Student: The target is a bacterial TRASH domain-containing protein, and the binder is a 66-residue minibinder.

Target sequence: MAAKKEKTCNLCGRKLPVSQFYTQKTSVGTTVYRSRCKECYRNVTKEYYWANRDMLLKRQRQQYKKRRPYLKNYYQTHREERLKYQREWYRKRRLKRADLAAQNEKEKAGAGGNS

Starting binder: QPMTLETMESMLIYMIDQLPKDHPLAIEIRRLLAEVRAAKNPSPERMAELADRVLVALRDFYESRQ

Computed backbone of the complex, before any changes:
Amino acid sequence: MAAKKEKTCNLCGRKLPVSQFYTQKTSVGTTVYRSRCKECYRNVTKEYYWANRDMLLKRQRQQYKKRRPYLKNYYQTHREERLKYQREWYRKRRLKRADLAAQNEKEKAGAGGNS
Amino acid sequence: QPMTLETMESMLIYMIDQLPKDHPLAIEIRRLLAEVRAAKNPSPERMAELADRVLVALRDFYESRQ
């Protein structure tokens, strides 16, 4: 699929650059693109959160003592490490977005790319 | 209201991509993702358990995301 720079998302139906799809390895080691675009992954996740938000917040109050201290303790006691880690993580994400943009420029210029 | 294993996997993959690799939530989500991928024809009770854990992860993701 190297010369074909677009793939149709099986959920939203849009044709999008292959950079907008997650990849996965098959059982034989071959890398293939997943059938749904990254935007659909995001939207499905948001829709499930908002559809269940009220129920989840009620459960949060009931489970607060059990899970909350672990997460709170991590963020409070590793504040400097967390901020350093977040900065590096967001820097890598910004570079990832720049790479996707560069791949799209290559695909427009006729250079086939696979992400 | 059960969600499909495919939908569970999709949401877990998205959330992992948005989190720092060593984040405690990302570690928990990878474990859950492995369970979802390993589930073969799960019982309705197992499906409900997995769906509930995915929803809890979803809550933690949106409430503690930074």

Where do they meet?

Tutor: Along a helical stretch of the target from Tyr41 to Gln60, and at its loop residues Tyr22, Arg34 and Arg36. All structures and outcomes here are computed, with no experiment behind them. Each mutant is built on and compared with the incumbent, the best design so far.

Student: In the binder's first helix, Glu9 forms a salt bridge with target Arg34, and Tyr14 rests on target Tyr41, Arg42 and Thr45. Is E9D with Y14F neutral for binding?

Tutor: No, it is predicted to be very detrimental. Asp9 keeps the bridge, but the binder shifts, and both Phe14 and Ile13 lose target Tyr41. Either substitution could be responsible.

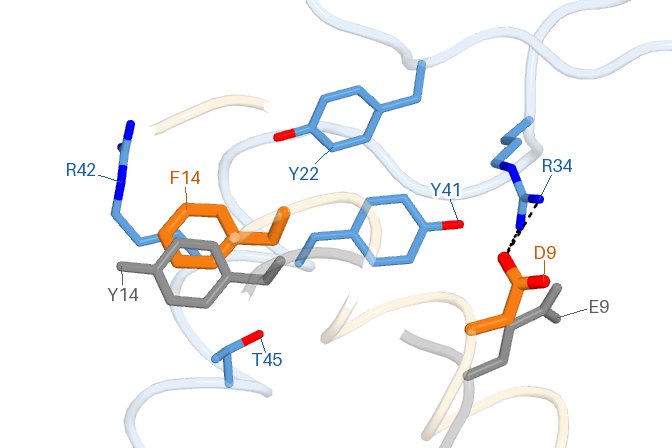
E9D and Y14F are shown near target Arg34 and Tyr41, with old side chains gray, new ones orange and target residues blue. Each close-up shows one of several predicted models, with close polar atoms joined by dashes; the discussion ignores those that don't recur across predictions.

Student: Tyr62, in the binder's third helix, lies against target Thr45, Lys46 and Tyr49. What is the consequence of Y62T?

Tutor: Greatly reduced binding is predicted, and the mutant cannot be placed reliably. Threonine is probably too small to cover that surface.

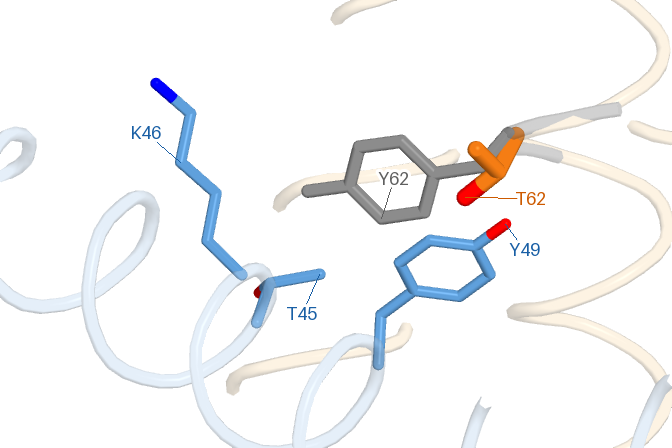
Y62T is overlaid on the earlier pose beside target Thr45, Lys46 and Tyr49.

Student: E9R reverses the charge paired with target Arg34. Does it lose affinity?

Tutor: Yes, predicted affinity falls. The binder moves and Arg9 finds no lasting partner, plausibly because like charges repel.

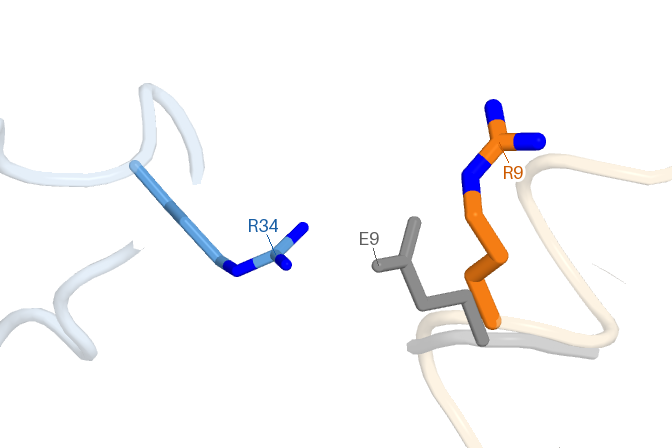
E9R is shown with target Arg34.

Student: Binder Met3, in a loop, touches target Tyr48, while Asp52 in the third helix pairs with target Arg59. Does M3Q with D52P undermine the incumbent?

Tutor: Yes, the prediction is worse. Neither new residue holds a contact, and binder Thr7 leaves target Tyr48. Proline may also distort the helix, though the two effects cannot be separated.

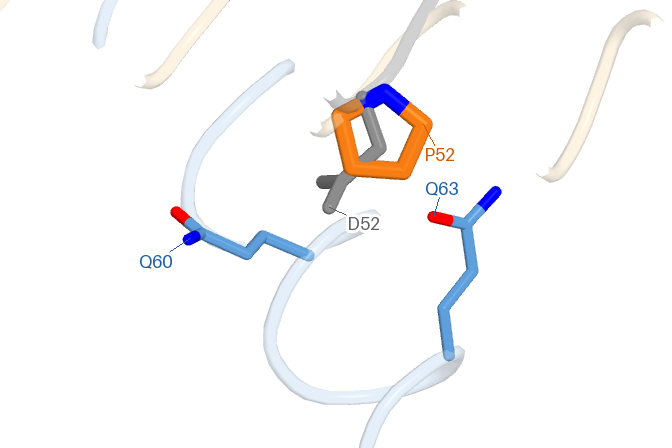
D52P is shown near target Gln60 and Gln63, with the old binder overlaid on the new pose.

Student: Binder Glu63, in the third helix, hydrogen-bonds to target Tyr49. Is E63Q neutral?

Tutor: No, it is predicted to be beneficial, and this mutant becomes the incumbent. The pose adjusts, Gln63 bonds to target Gln60, and binder Tyr62 stops packing against target Lys46. An amide can both donate and accept hydrogen bonds, which may suit its new partner.

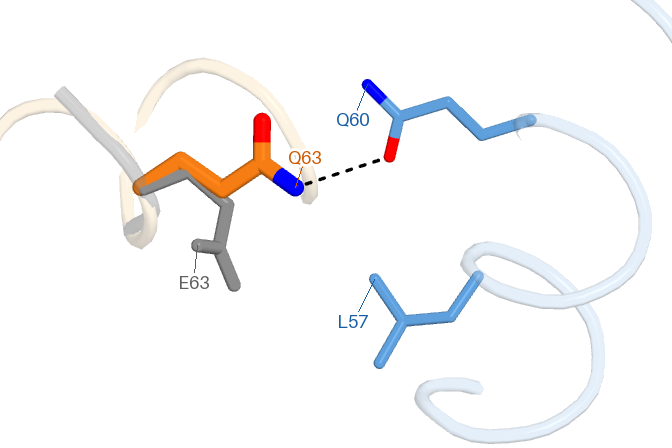
E63Q is shown near target Leu57 and Gln60, with the old binder overlaid on the new pose.

Student: Ile13, in the binder's first helix, nestles against target Tyr22, Arg34 and Tyr41. Binder Tyr62 touches target Thr45 and Tyr49 and bonds to the Lys46 backbone. What follows from I13T with Y62F?

Tutor: Much weaker predicted binding. Thr13 only grazes Arg34, while Phe62 packs well but has no hydroxyl for hydrogen bonding. Either loss might matter.

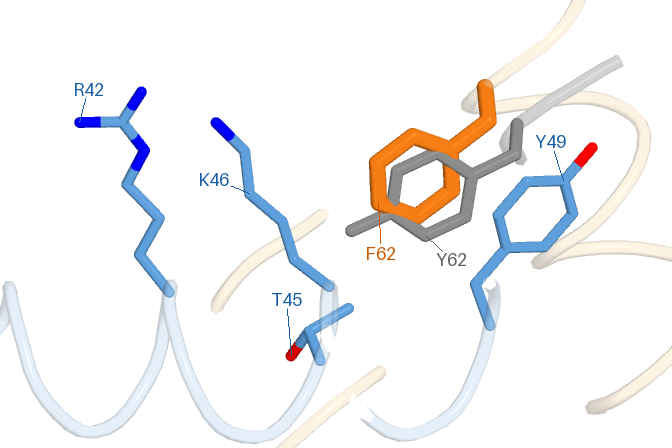
Y62F is shown with target Thr45, Lys46 and Tyr49.

Student: I13W with Y14F changes neighbouring binder residues that both touch target Tyr41. Is affinity lost?

Tutor: Yes, heavily, in the prediction, and no dependable pose emerges. Tryptophan may be too bulky, but Y14F confounds that reading.

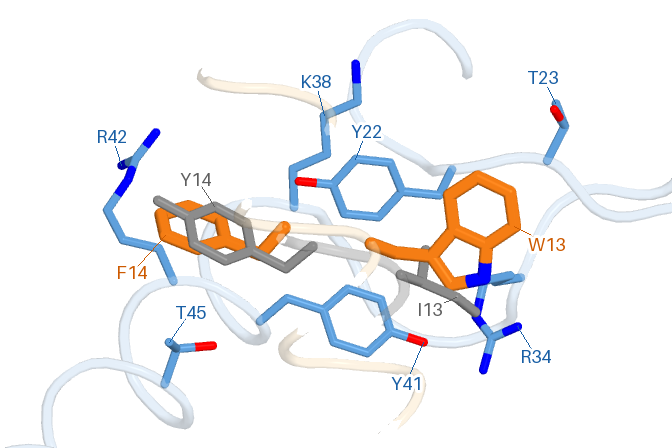
I13W and Y14F are shown near target Tyr22, Arg34, Tyr41 and Arg42.

Student: Y14S removes the ring lying on target Tyr41, Arg42 and Thr45. Does that undermine the incumbent?

Tutor: Yes, modelled binding weakens. Ser14 reaches only Tyr41, and in the shifted pose binder Ile13 loses target Arg34 and Tyr41. The ring may help seat this helix.

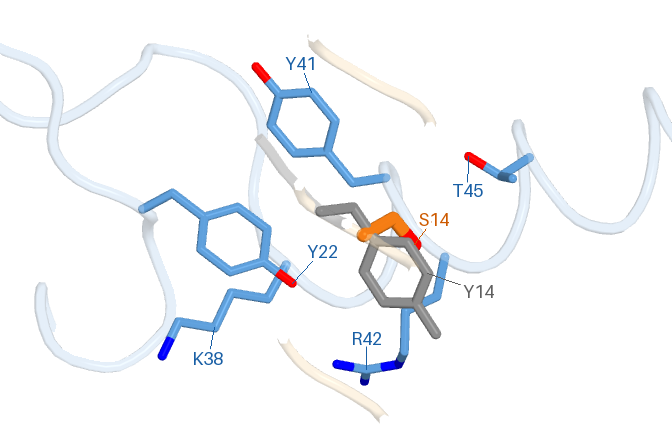
Y14S is shown with target Tyr41, Arg42 and Thr45.

Student: The binder's own Arg59, in its third helix, leans on target Leu56 and Gln60. Is R59F neutral?

Tutor: Yes, roughly neutral by prediction, so the incumbent stays. Phe59 adds target Leu57, but binder Gln63 loses its hydrogen bond, perhaps cancelling the gain.

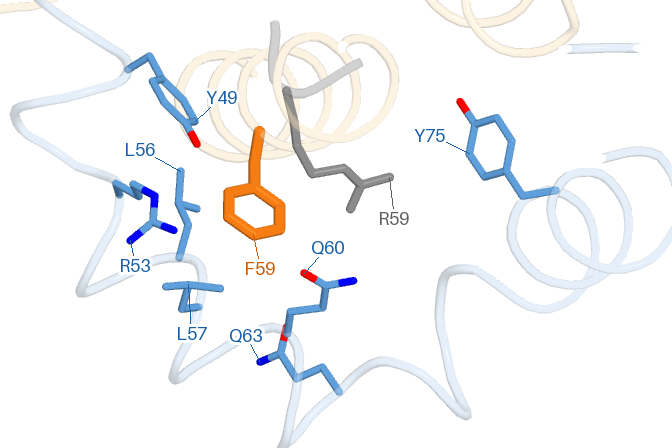
R59F is shown with target Leu56, Leu57 and Gln60.

Student: In the binder's first helix, Glu6 pairs with target Arg36; in its third, Ser64 brushes target Gln86 and Tyr90. What does E6D with S64L do?

Tutor: Predicted binding is essentially unaltered, and neither is kept. Asp6 preserves the salt bridge, and Leu64 makes no stable contact where there was apparently little to lose.

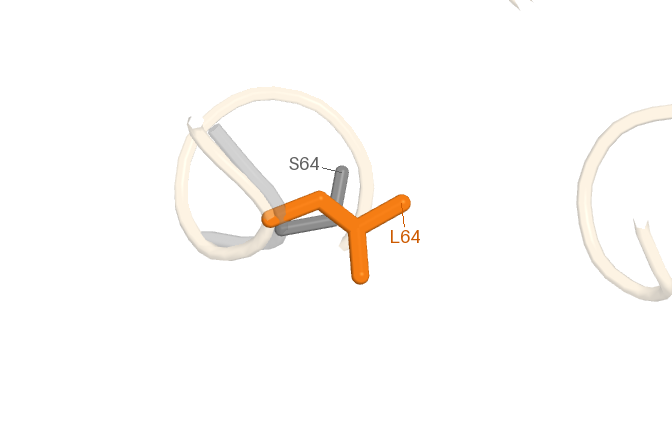
S64L is shown with the old binder overlaid on the new pose and no target residue close enough to draw.

Student: The binder's terminal Gln1 skims target Tyr48, and Leu58 in its third helix sits against target Tyr48 and Tyr49. Does Q1M with L58R lose affinity?

Tutor: Yes, a large loss is predicted, with no trustworthy pose. Burying a charge against those rings is the likelier cause, though it is not tested alone.

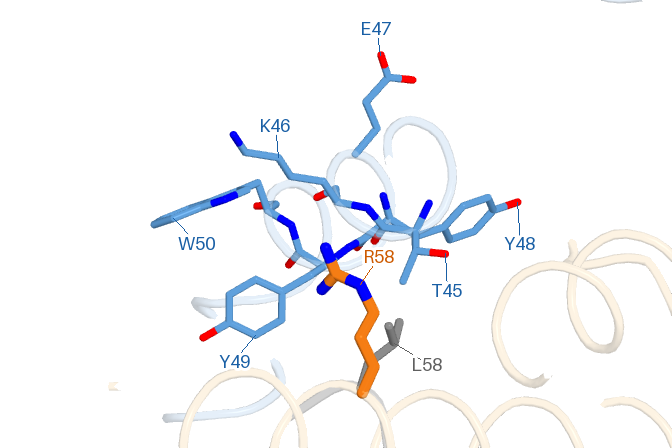
L58R is overlaid on the earlier pose near target Tyr48 and Tyr49.

Student: Binder Ile13 touches target Tyr22, Arg34 and Tyr41, and binder Arg59 touches target Leu56 and Gln60. Does I13E with R59L undermine the incumbent?

Tutor: Yes, computed binding drops. Leu59 retains both neighbours, while Glu13 trades its packing for a salt bridge with Arg34, probably a poor exchange.

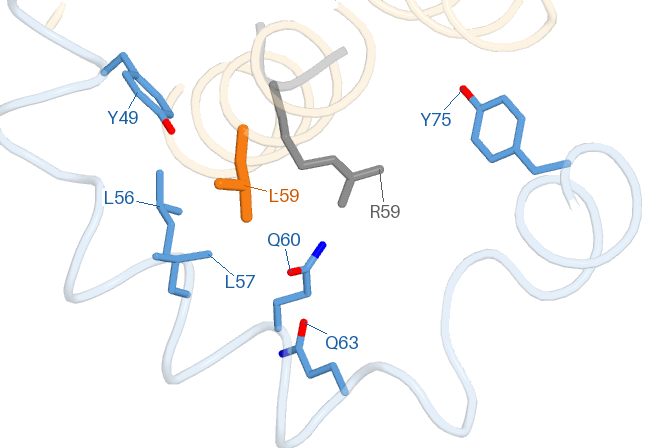
R59L is shown with target Leu56 and Gln60.

Student: Asp22, in a binder loop, hardly reaches target Tyr85. Is D22F neutral?

Tutor: Yes, it is predicted to be about neutral and is not kept. Phe22 settles against Tyr85, but the bridge from binder Glu6 to target Arg36 breaks, possibly offsetting that.

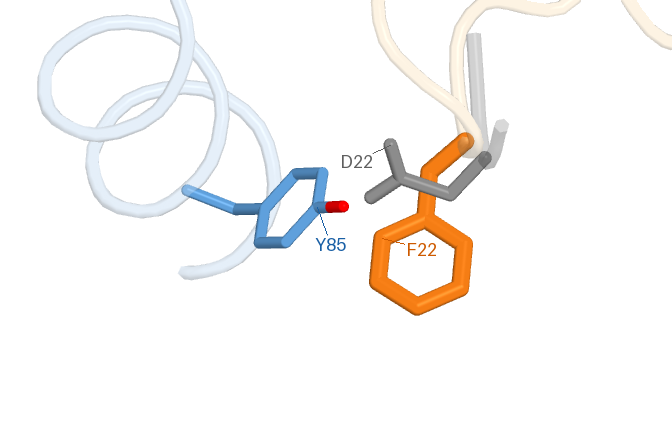
D22F is shown beside target Tyr85, with the old binder overlaid on the new pose.

Student: What is the consequence of I13Q alone, at the position facing target Tyr22, Arg34 and Tyr41?

Tutor: Sharply reduced predicted binding. Gln13 holds none of those contacts, suggesting that a flexible polar chain cannot replace isoleucine's compact nonpolar shape.

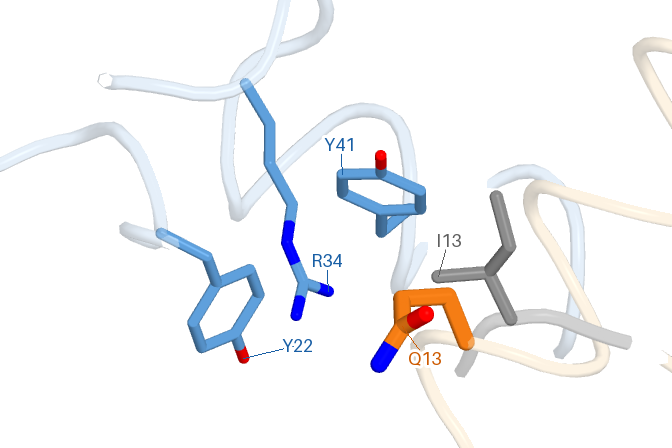
I13Q is shown with target Tyr22, Arg34 and Tyr41.

Student: Binder Glu9 pairs with target Arg34, and neighbouring Ser10 touches target Tyr41. Does E9D with S10F lose affinity?

Tutor: Yes, predicted affinity declines. Phe10 still meets Tyr41, but Asp9 scarcely reaches Arg34, and binder Ile13 loses it. The shorter acid or the bulkier neighbour could be responsible.

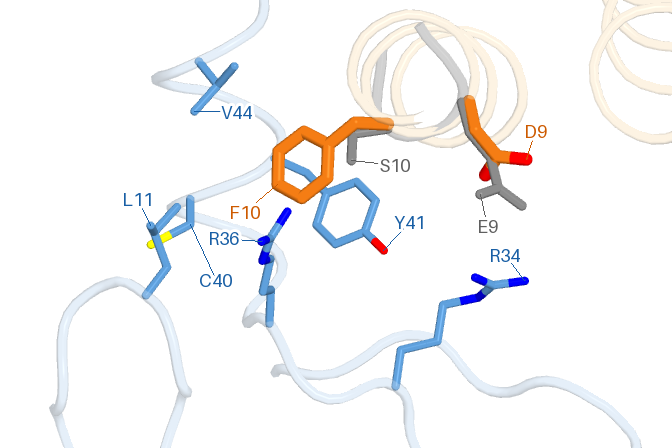
E9D and S10F are shown near target Arg34, Arg36 and Tyr41.

Student: Y14M puts a flexible chain where the ring meets target Tyr41, Arg42 and Thr45. Does it undermine the incumbent?

Tutor: Yes, severely, in the model. Met14 keeps those neighbours, yet the binder shifts, pulling its Glu6, Thr7 and Ile13 off target Arg36, Tyr48 and Tyr41, respectively. The contacts do not explain why serine does less harm.

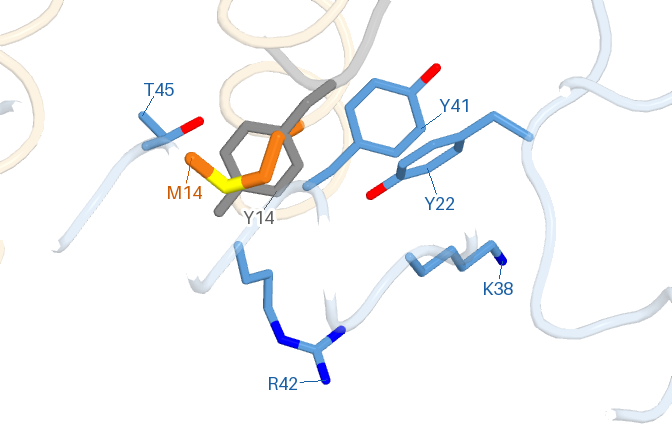
Y14M is shown with target Tyr41, Arg42 and Thr45.

Student: Binder Ser10 touches target Tyr41, and binder Arg59 touches target Leu56 and Gln60. Is S10A with R59L neutral?

Tutor: No, it is predicted to be beneficial and joins E63Q in a new incumbent. Ala10 stays on Tyr41, and Leu59 adds target Leu57. Alanine favors helices and leucine suits a nonpolar patch, but neither can take sole credit.

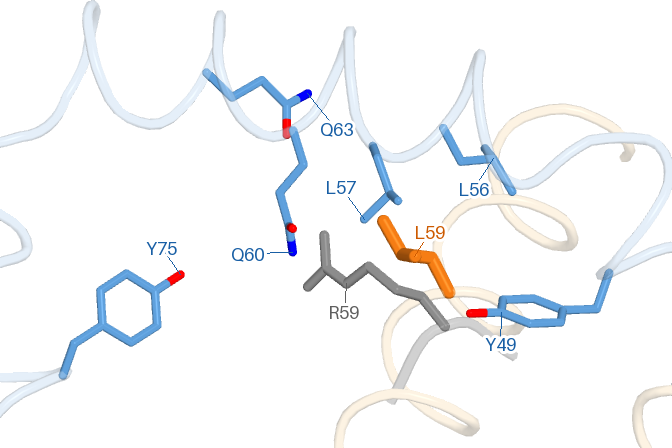
R59L is shown with target Leu56, Leu57 and Gln60.

Student: Binder Ile13 now rests on target Tyr22 and Tyr41. What follows from I13A?

Tutor: Far weaker predicted binding. Ala13 touches only Tyr22, and binder Tyr14 also loses target Tyr41. A methyl group probably leaves the space underfilled.

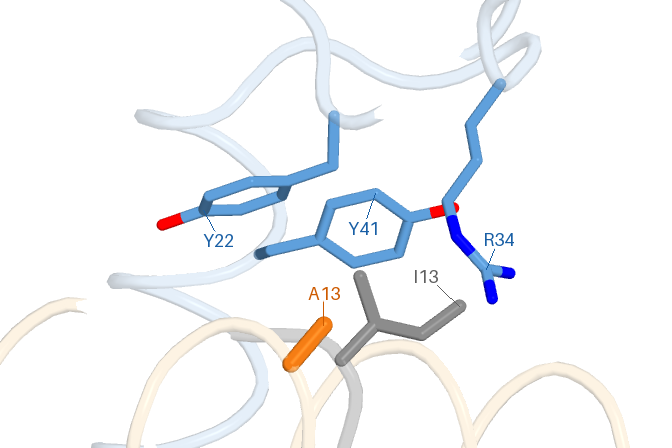
I13A is shown with target Tyr22, Arg34 and Tyr41.

Student: Binder Ile13 meets those same tyrosines, and Asp17, one turn along, packs against and hydrogen-bonds to target Tyr22. Does I13L with D17E lose affinity?

Tutor: Yes, predicted affinity falls steeply. Glu17 keeps the bond and gains a salt bridge with target Lys38, but binder Leu13 and Tyr14 both lose target Tyr41. Isoleucine's branching may matter, although D17E could contribute.

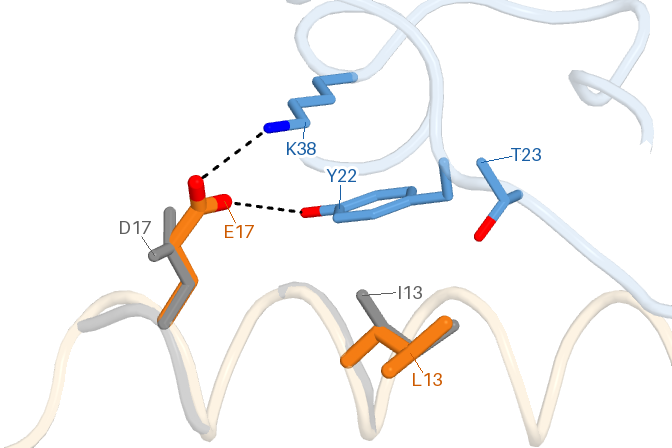
I13L and D17E are shown near target Tyr22 and Lys38, with the old binder overlaid on the new pose.

Student: Which design is best overall?

Tutor: The one carrying S10A, R59L and E63Q. It is predicted to be far better than the start, with a confidently modelled interface.

Its sequence: QPMTLETMEAMLIYMIDQLPKDHPLAIEIRRLLAEVRAAKNPSPERMAELADRVLVALLDFYQSRQ

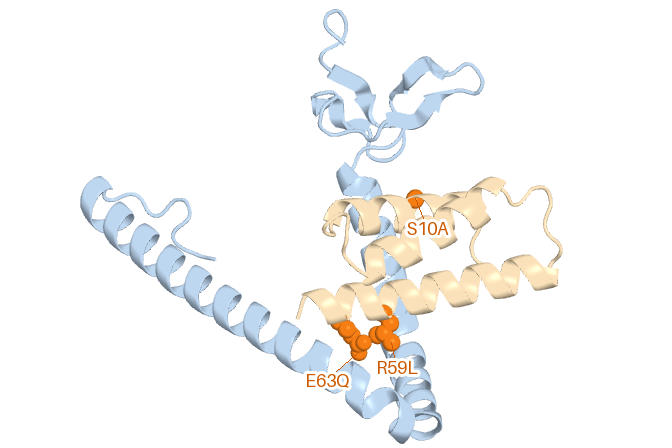
The final complex shows the target in pale blue, the binder in pale orange and the changed side chains as orange spheres.

Student: What does this target want from a binder?

Tutor: The predictions favor close packing on its tyrosines. In the binder's first helix, that means Ile13 against target Tyr22 and Tyr41, and Tyr14 against target Tyr41, Arg42 and Thr45. Glu9 supplies an acid for target Arg34. Binder Met11, never varied, covers target Val44, Thr45 and Tyr48.

In the third helix, they favor nonpolar Leu58 on target Tyr48 and Tyr49, aromatic Tyr62 on target Thr45, Lys46 and Tyr49, and the amide of Gln63 facing target Gln60. Small Ala10 and nonpolar Leu59 are favored as a pair.

They argue against replacing binder Ile13 or Tyr14, shrinking Tyr62, or putting a positive charge at position 9. Arginine at 58 and proline at 52 also look risky, though each appears only alongside another substitution.